# Mutating an antibody Fv against a Paenibacillus DUF4279 protein

The target was a DUF4279 domain-containing protein from Paenibacillus.

Target sequence: MSITGNCSLNISSTNLDFDLLGKLNLTPTSVVGKGDFLTSKRKALYDVWIFEIQITNTFPLNNALESIAGHLSNVRHELSSLKSRYDVSLNCYLRSDYAQMGIDIAPEILKSIAELELGLQIHILSFGGVDS

Starting Fv, with heavy (H:) and light (L:) chains each numbered sequentially: VH: DVQLQESGPSLVKPSQTLSLTCSVTGDSITNNEYSWIRKFPGNRLEYMGYVMNDGFTFYNPSLKSRISITRDTSKNQYYLDLNSVTTEDTATYYCANNKYQYWGQGTLVTVSA VL: DIVLTQSPATLSVTPGNSVSLSCRASQSVVKLLHWYQQKSHESPRLLIKYAKTLESGIPSRFSGSGSGTDFTLSINSVETEDFGMYFCQQSKKPNLTFGGGTKLEIK

Co-folded model of the target and the binder:
């Protein structure tokens, strides 16, 4: 079974300058404003800007990471400026129907992420035969 | 300066595929994201989709089963294919880059039997 | 989808007067709201980005304000070259959407 989920560039702060984020040349897939309701009882504590790519059977993890990292290499200066001001990370949400999963990230993709000086956060949802 | 120019047929029959080309001069298409937008009779604008530098795409969900946006970096060209057209696809079609707001001049495509 | 409602649909003005154009969003777009001008037989032209940031090369008589759901484009001392269509557009969610437009015409 293939792994599904998404990979995203996440940028957050108590006060994002969206004109500055626009210099990344990315259309965000999700934006949450500070004070927006996340649930009926919870308000967002931060501005959050997300650009997300879905992981599917035909567009696996390596392709999603390569796409985001490749784009960011073209705006490295702008990205560096944002990193000095805001919390910037790559996030992968990975889902499997099996209790165990293995992931493989190609060496050149790891090199690209490292050269961008980005943290990579991996969030795992693994649905095995054991309920918790 | 960056210039964008749409080209393709001005008349397409229902059920056929509408194919348009956006030719970009003054910059490499690998430097920007490029989008297709259309304007219907009555001045309603509709965002159709875009492609990233490496070819990954976003499509308007209302078009997702019919649309394909591709590019050829060696020709510095950007393409729209819209399948199974109806008369409701009659519109002026624009290509644009998202950051600098450069737009082509637009090309009117009429879908008629 | 986020629906953007522009009002009025048509606005007649004598050159030299000032006007305000409204855009209301069906849900908060924070500040990710942009304004375009389209004159007859021309392509859209970006005027204001992120609610209130003037695009390079746009005259200072144009200004934008608002956040959340209610946005305004203001034109101080309208000139004859300003007549045409004005559209708002949101980029908060990836299915980008446009307002229905306001036609600015000579009185």

Every structure and binding effect described here was computed, not measured.

## Round 1: H:D54->L

Once H:D54->L was in the sequence, predicted affinity was higher. In CDR-H2, the aspartate had rested against target S67, whereas the leucine lay against its helical neighbour E66. Elsewhere, H:N53 gained a backbone hydrogen bond to target S67, and H:K99 reached target K23.

Leucine probably helped by removing a negative charge near the acidic E66 and offering a nonpolar surface to that glutamate's carbon stem. This design became the reference, the best so far and the basis for the next mutation.

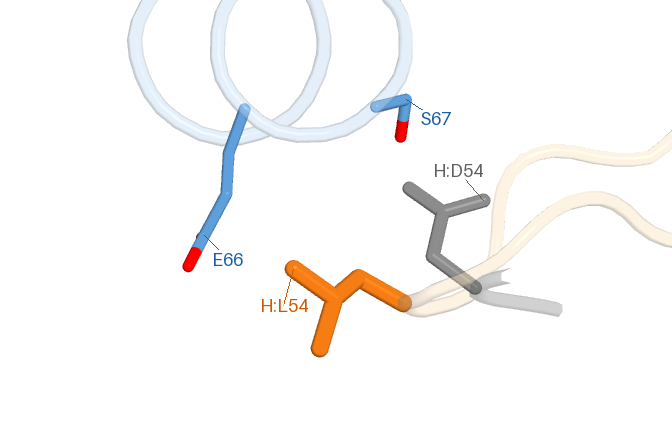
H:D54->L beside target E66 and S67, with the old side chain in gray, the new one in orange and target residues in blue. Throughout, dashed lines are the polar contacts of just the one model drawn; the discussion ignores those that don't recur across predictions.

## Round 2: L:K92->W

With L:K92->W made, the reference remained by far the better predicted binder. The CDR-L3 lysine had leaned on V31 in a target strand. The tryptophan variant could not be placed on the target with confidence, so there were no new contacts to interpret. One possibility is that the site needed lysine's charge or its slender, flexible chain, neither of which an indole ring supplies. Lysine was kept.

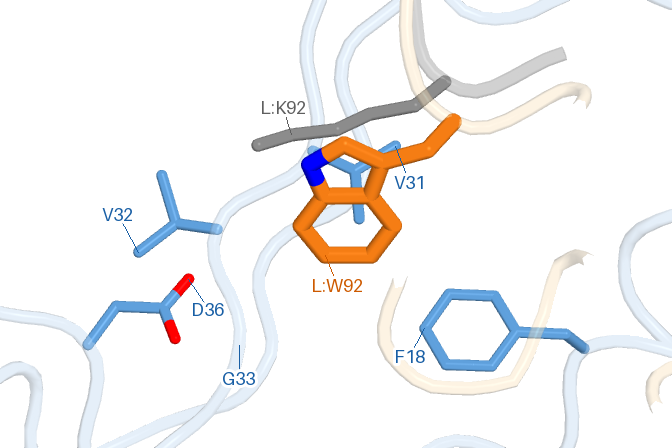
L:K92->W with target F18, V31, V32, G33 and D36.

## Round 3: H:G55->A

What H:G55->A did to predicted binding was leave it about as it was. This CDR-H2 glycine had only grazed F59 in a target loop, and alanine found no lasting contact. The backbone hydrogen bond from H:N53 to target S67 and the contact of H:K99 with target K23 both disappeared, suggesting that neither was worth much here. The reference kept its glycine.

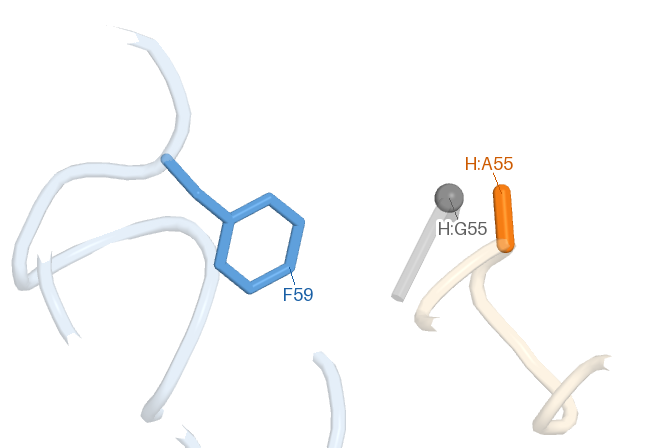
H:G55->A near target F59.

## Round 4: H:G55->R, L:L32->H and L:P94->L

Once H:G55->R, L:L32->H and L:P94->L were in place together, computed affinity was lower. The arginine reached much farther than glycine, touching target F59 and N63, hydrogen bonding to N63 and forming a salt bridge with E66. Meanwhile, H:L54 lost its own contact with target E66.

In CDR-L1, histidine retained the leucine's contacts with target F18 and V31 but lost P28. In CDR-L3, leucine added target T27 to proline's contact with T29 and made a hydrogen bond between its backbone and that of T29.

The added bonds did not account for the decline. A polar histidine against two hydrophobic residues may have been costly, as may the disturbance at H:L54, but the three mutations could not be judged separately. None was carried forward.

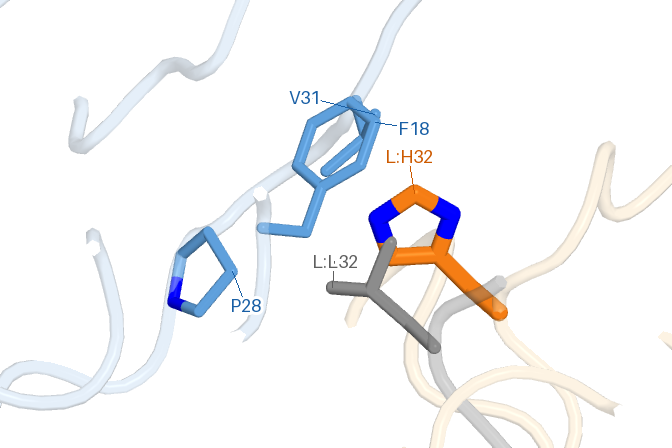
L:L32->H with target F18, P28 and V31.

## Round 5: L:Y50->E

When L:Y50->E went ahead, the reference was predicted to be much the better binder. The CDR-L2 tyrosine had lain against F18 and D19 on a target helix, and the glutamate variant yielded no reliable model of the complex. A carboxylate here would face both a hydrophobic ring and another negative charge, so repulsion and the cost of shedding water were plausible causes. The mutation was dropped.

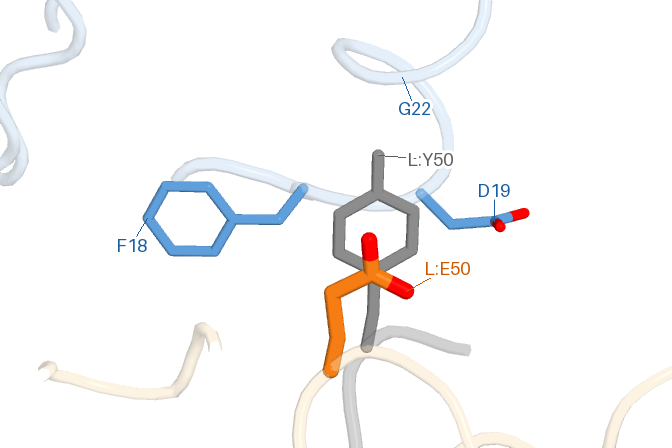
L:Y50->E with target F18, D19 and G22.

## Round 6: L:Y50->T

The effect of L:Y50->T was to leave modelled binding roughly unchanged. Threonine touched target F18 and D19 as tyrosine had, and also hydrogen bonded to D19. Nearby, L:T53 gained packing and a hydrogen bond with the same aspartate, while the framework residue L:K49 lost its salt bridge to it.

An aromatic ring therefore seemed dispensable. Tyrosine and threonine are both neutral and combine a hydroxyl with some nonpolar surface, which may explain why they were tolerated where glutamate was not. With no clear gain, tyrosine stayed.

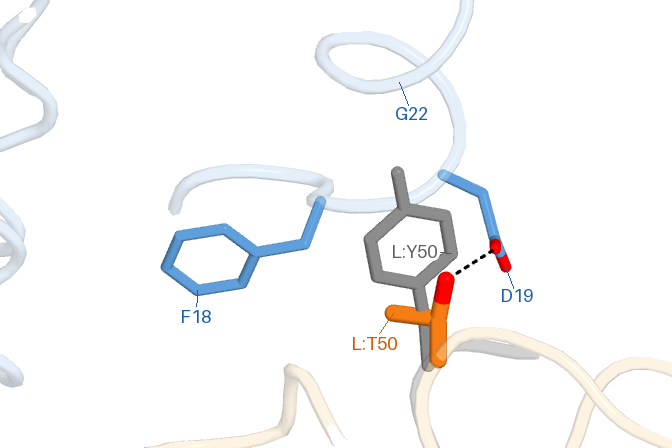
L:Y50->T with target F18, D19 and G22.

## Round 7: L:K92->L

With L:K92->L in the sequence, expected affinity was far lower. Leucine might seem a natural replacement for a lysine whose contact was the hydrophobic target V31, yet no trustworthy bound arrangement emerged. Two hydrophobic residues of different sizes had now fared badly here, so tryptophan's bulk was unlikely to be the whole explanation. Loss of the positive charge or the long, unbranched chain fitted both results. Lysine was again retained.

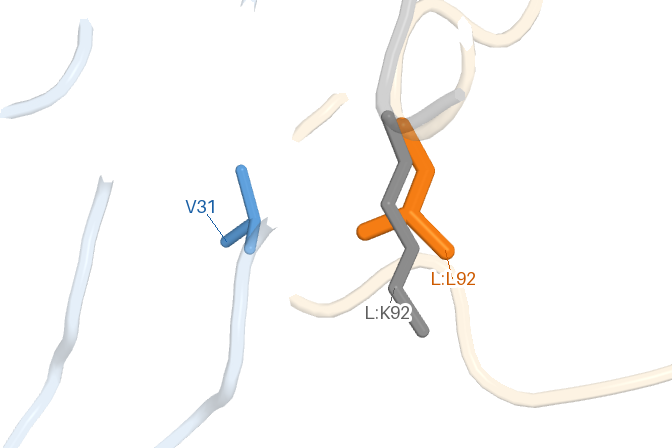
L:K92->L beside target V31.

## Round 8: L:P94->Q

When L:P94->Q was introduced, the reference was outperformed as a predicted binder. Proline had touched only target T29, while glutamine also reached T27 in the adjoining loop. The backbone hydrogen bond of H:N53 to target S67 and the contact of H:K99 with target K23 were lost without preventing the gain.

A longer polar side chain plausibly suited the two threonines. Replacing proline also frees a backbone NH for pairing with a target strand, although no such bond was evident in this round. The variant became the reference.

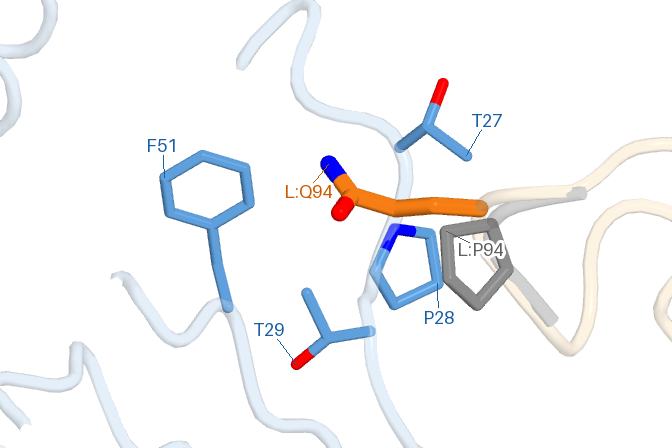
L:P94->Q with target T27, P28, T29 and F51.

## Round 9: H:N31->V, H:K99->R and L:V30->L

What H:N31->V, H:K99->R and L:V30->L together did to computed binding was strengthen it. In CDR-H1, asparagine had scarcely met target N25, whereas valine settled against the helical N74. In CDR-H3, lysine's packing against target N25 gave way to arginine's glancing contacts with G22, K23 and N25. In CDR-L1, leucine covered the same target residues as valine: F18, V31 and G33.

Elsewhere, H:M52 reached target L26 and H:N53 formed hydrogen bonds with target S67, while L:L32 lost target P28. The larger leucine may have filled its hydrophobic patch better, and the valine's new contact may have helped, but no single mutation could be credited. All three entered the reference.

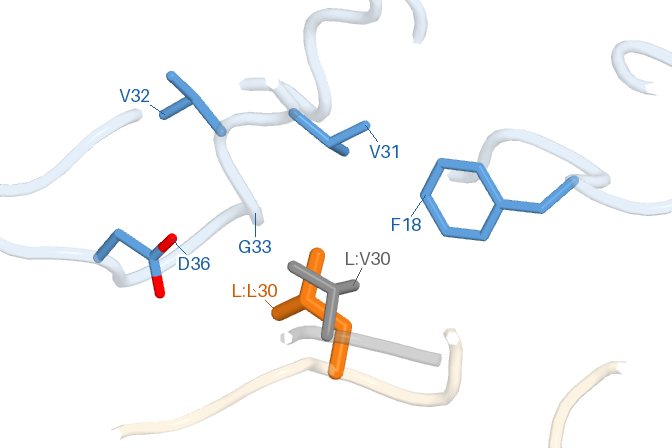
L:V30->L with target F18, V31, V32, G33 and D36.

## Round 10: L:L30->A

Once L:L30->A was in the sequence, predicted affinity fell. Leucine had spanned target F18, V31 and G33, but alanine's methyl group held no consistent contact. New packing between L:K49 and target D19 did not compensate. The position apparently needed enough nonpolar bulk to reach the patch, although this did not establish that leucine was better than the original valine. Leucine stayed.

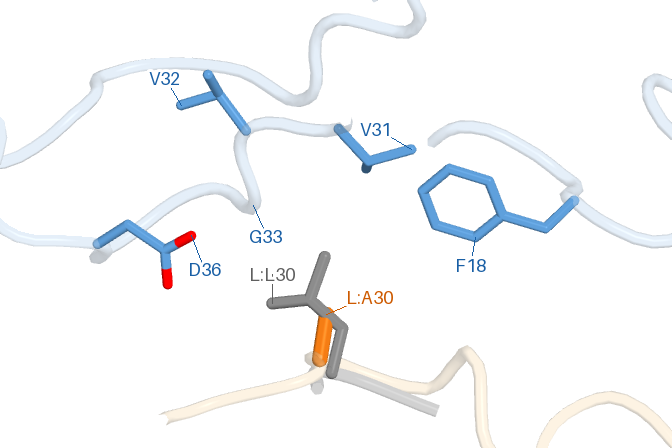
L:L30->A with target F18, V31, V32, G33 and D36.

## Round 11: L:L32->V

After L:L32->V, the reference was still the better predicted binder. Leucine had bridged F18 on the target helix and V31 on the target strand, whereas the shorter valine reached only F18. Across the interface, H:M52 also lost contact with target S67. Both side chains are hydrophobic, so reach and shape were the likely difference. The mutation was discarded.

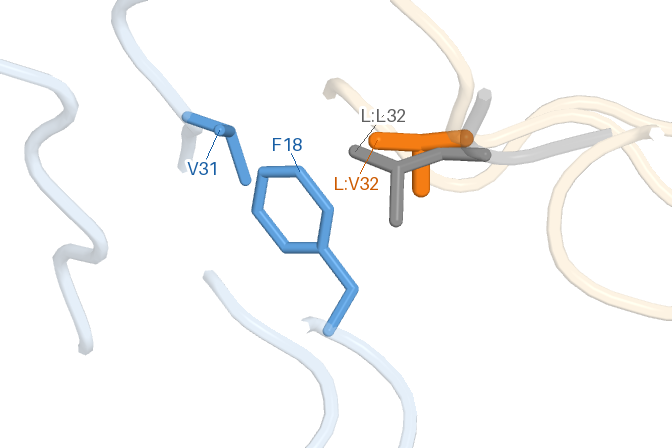
L:L32->V with target F18 and V31.

## Round 12: H:N98->R, L:L32->M and L:K49->A

The combined effect of H:N98->R, L:L32->M and L:K49->A was to weaken modelled binding. The CDR-H3 asparagine had sat against target N25 and hydrogen bonded to its backbone; arginine instead lay on target L26 and bonded to T27. Methionine preserved the leucine's contacts with target F18 and V31 and added P28. Alanine gave up the lysine's salt bridge to target D19 and supplied nothing in its place.

The losses extended to the backbone pairing of L:K92 with target V31, and to the contacts of H:M52 with target L26 and H:F56 with target F51. Arginine may have unsettled the fit, or the missing salt bridge may have mattered without the replacement bonds seen in round 6. The causes could not be separated, and the set was dropped.

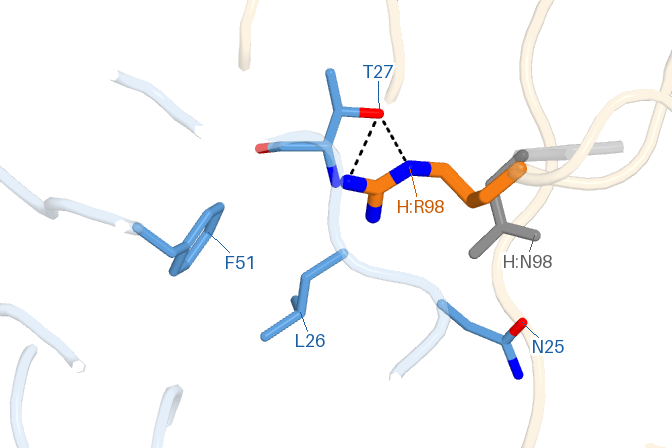
H:N98->R with target N25, L26, T27 and F51.

## Round 13: H:L54->D

Once H:L54->D had restored the starting residue, computed affinity was lower. Leucine had been resting on target N63 and E66, while aspartate hydrogen bonded to target S67 and H71. Several CDR-H1 residues gained hydrogen bonds too, but H:E33 lost its bond to target H71, H:V31 left target N74 and H:M52 left target L26.

This agreed with round 1 in a different sequence background. Interface hydrogen bonds replace bonds to water, so their net benefit was probably too small to offset lost packing and a negative charge near target E66. Leucine was kept.

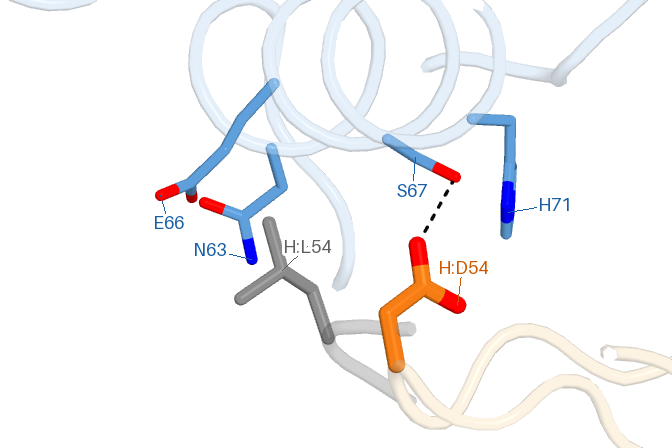
H:L54->D with target N63, E66, S67 and H71.

## Round 14: H:F56->N

When H:F56->N went ahead, the variant outperformed the reference in predicted binding. The CDR-H2 phenylalanine had covered target F51, I53 and F59. Asparagine kept only F59 but added a hydrogen bond to target S67.

CDR-H1 contacts changed as well. H:V31 gained a backbone hydrogen bond to target H71, while H:E33 traded its bond to H71 for packing on target L26 and a bond to the backbone of T27. H:M52 lost target L26 and S67. Giving up aromatic packing would usually be expected to hurt, but the smaller residue may have let the heavy-chain loops settle more favourably. This design became the reference.

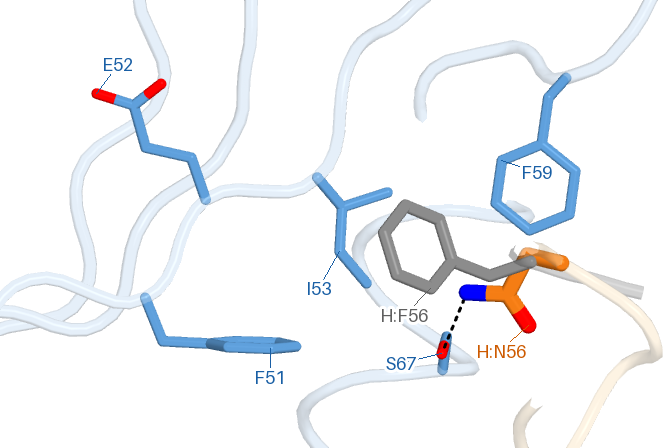
H:F56->N with target F51, E52, I53, F59 and S67.

## Round 15: H:Y50->W

What H:Y50->W did to expected binding was leave it much the same. The CDR-H2 tyrosine had only brushed target T27 and F51, and the larger tryptophan made firmer contact with F51. The contacts did not explain why this brought no clear benefit. Tyrosine was retained.

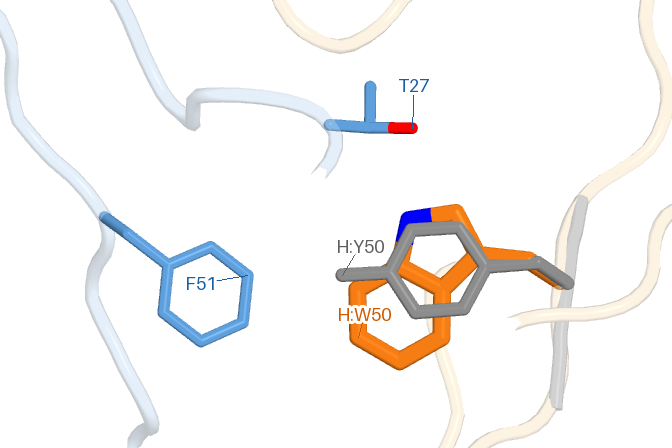
H:Y50->W with target T27 and F51.

## The resulting design

The best design was the reference from round 14, which was predicted to bind far better than the starting Fv. It carried H:N31->V, H:D54->L, H:F56->N, H:K99->R, L:V30->L and L:P94->Q, and its interface was modelled with confidence.

Final sequence: VH: DVQLQESGPSLVKPSQTLSLTCSVTGDSITVNEYSWIRKFPGNRLEYMGYVMNLGNTFYNPSLKSRISITRDTSKNQYYLDLNSVTTEDTATYYCANNRYQYWGQGTLVTVSA VL: DIVLTQSPATLSVTPGNSVSLSCRASQSVLKLLHWYQQKSHESPRLLIKYAKTLESGIPSRFSGSGSGTDFTLSINSVETEDFGMYFCQQSKKQNLTFGGGTKLEIK

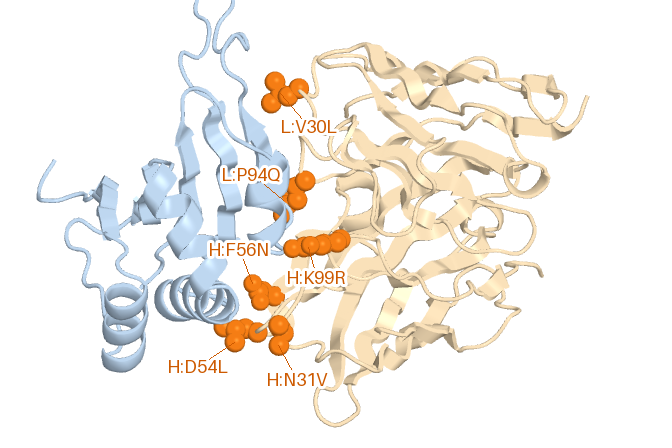
The whole final complex, with the target in pale blue, the binder in pale orange and the side chains that differ from the start as orange spheres.

## What this target wanted from a binder

On the light chain, the predictions favoured leucine-sized hydrophobic residues at L:30 and L:32 to cover target F18 and V31. They strongly favoured keeping L:K92, which in the final model lay against target V31, paired with its backbone and formed a salt bridge with target D36. Glutamine was preferred to proline at L:94, where it ended up paired with the backbone of target T29. At L:50, either tyrosine or threonine suited target F18 and D19.

On the heavy chain, the predictions favoured leucine at H:54, against target F59, E66 and S67, and the small, polar asparagine at H:56, which joined H:N53 in bonding to S67. The final interface also used H:V31 at target H71 and N74, H:E33 at target L26 and T27, H:M52 at target F51, and hydrogen bonds from H:N98 and H:R99 to target N25, though none of these positions was tested alone.

The predictions argued against acidic residues at L:50 and H:54, near the target's own carboxylates, against hydrophobic replacements for L:K92, and against shortening L:30 to alanine or L:32 to valine. They also gave little reason to pursue extra contacts for their own sake, since several variants gained hydrogen bonds and were still expected to bind less well.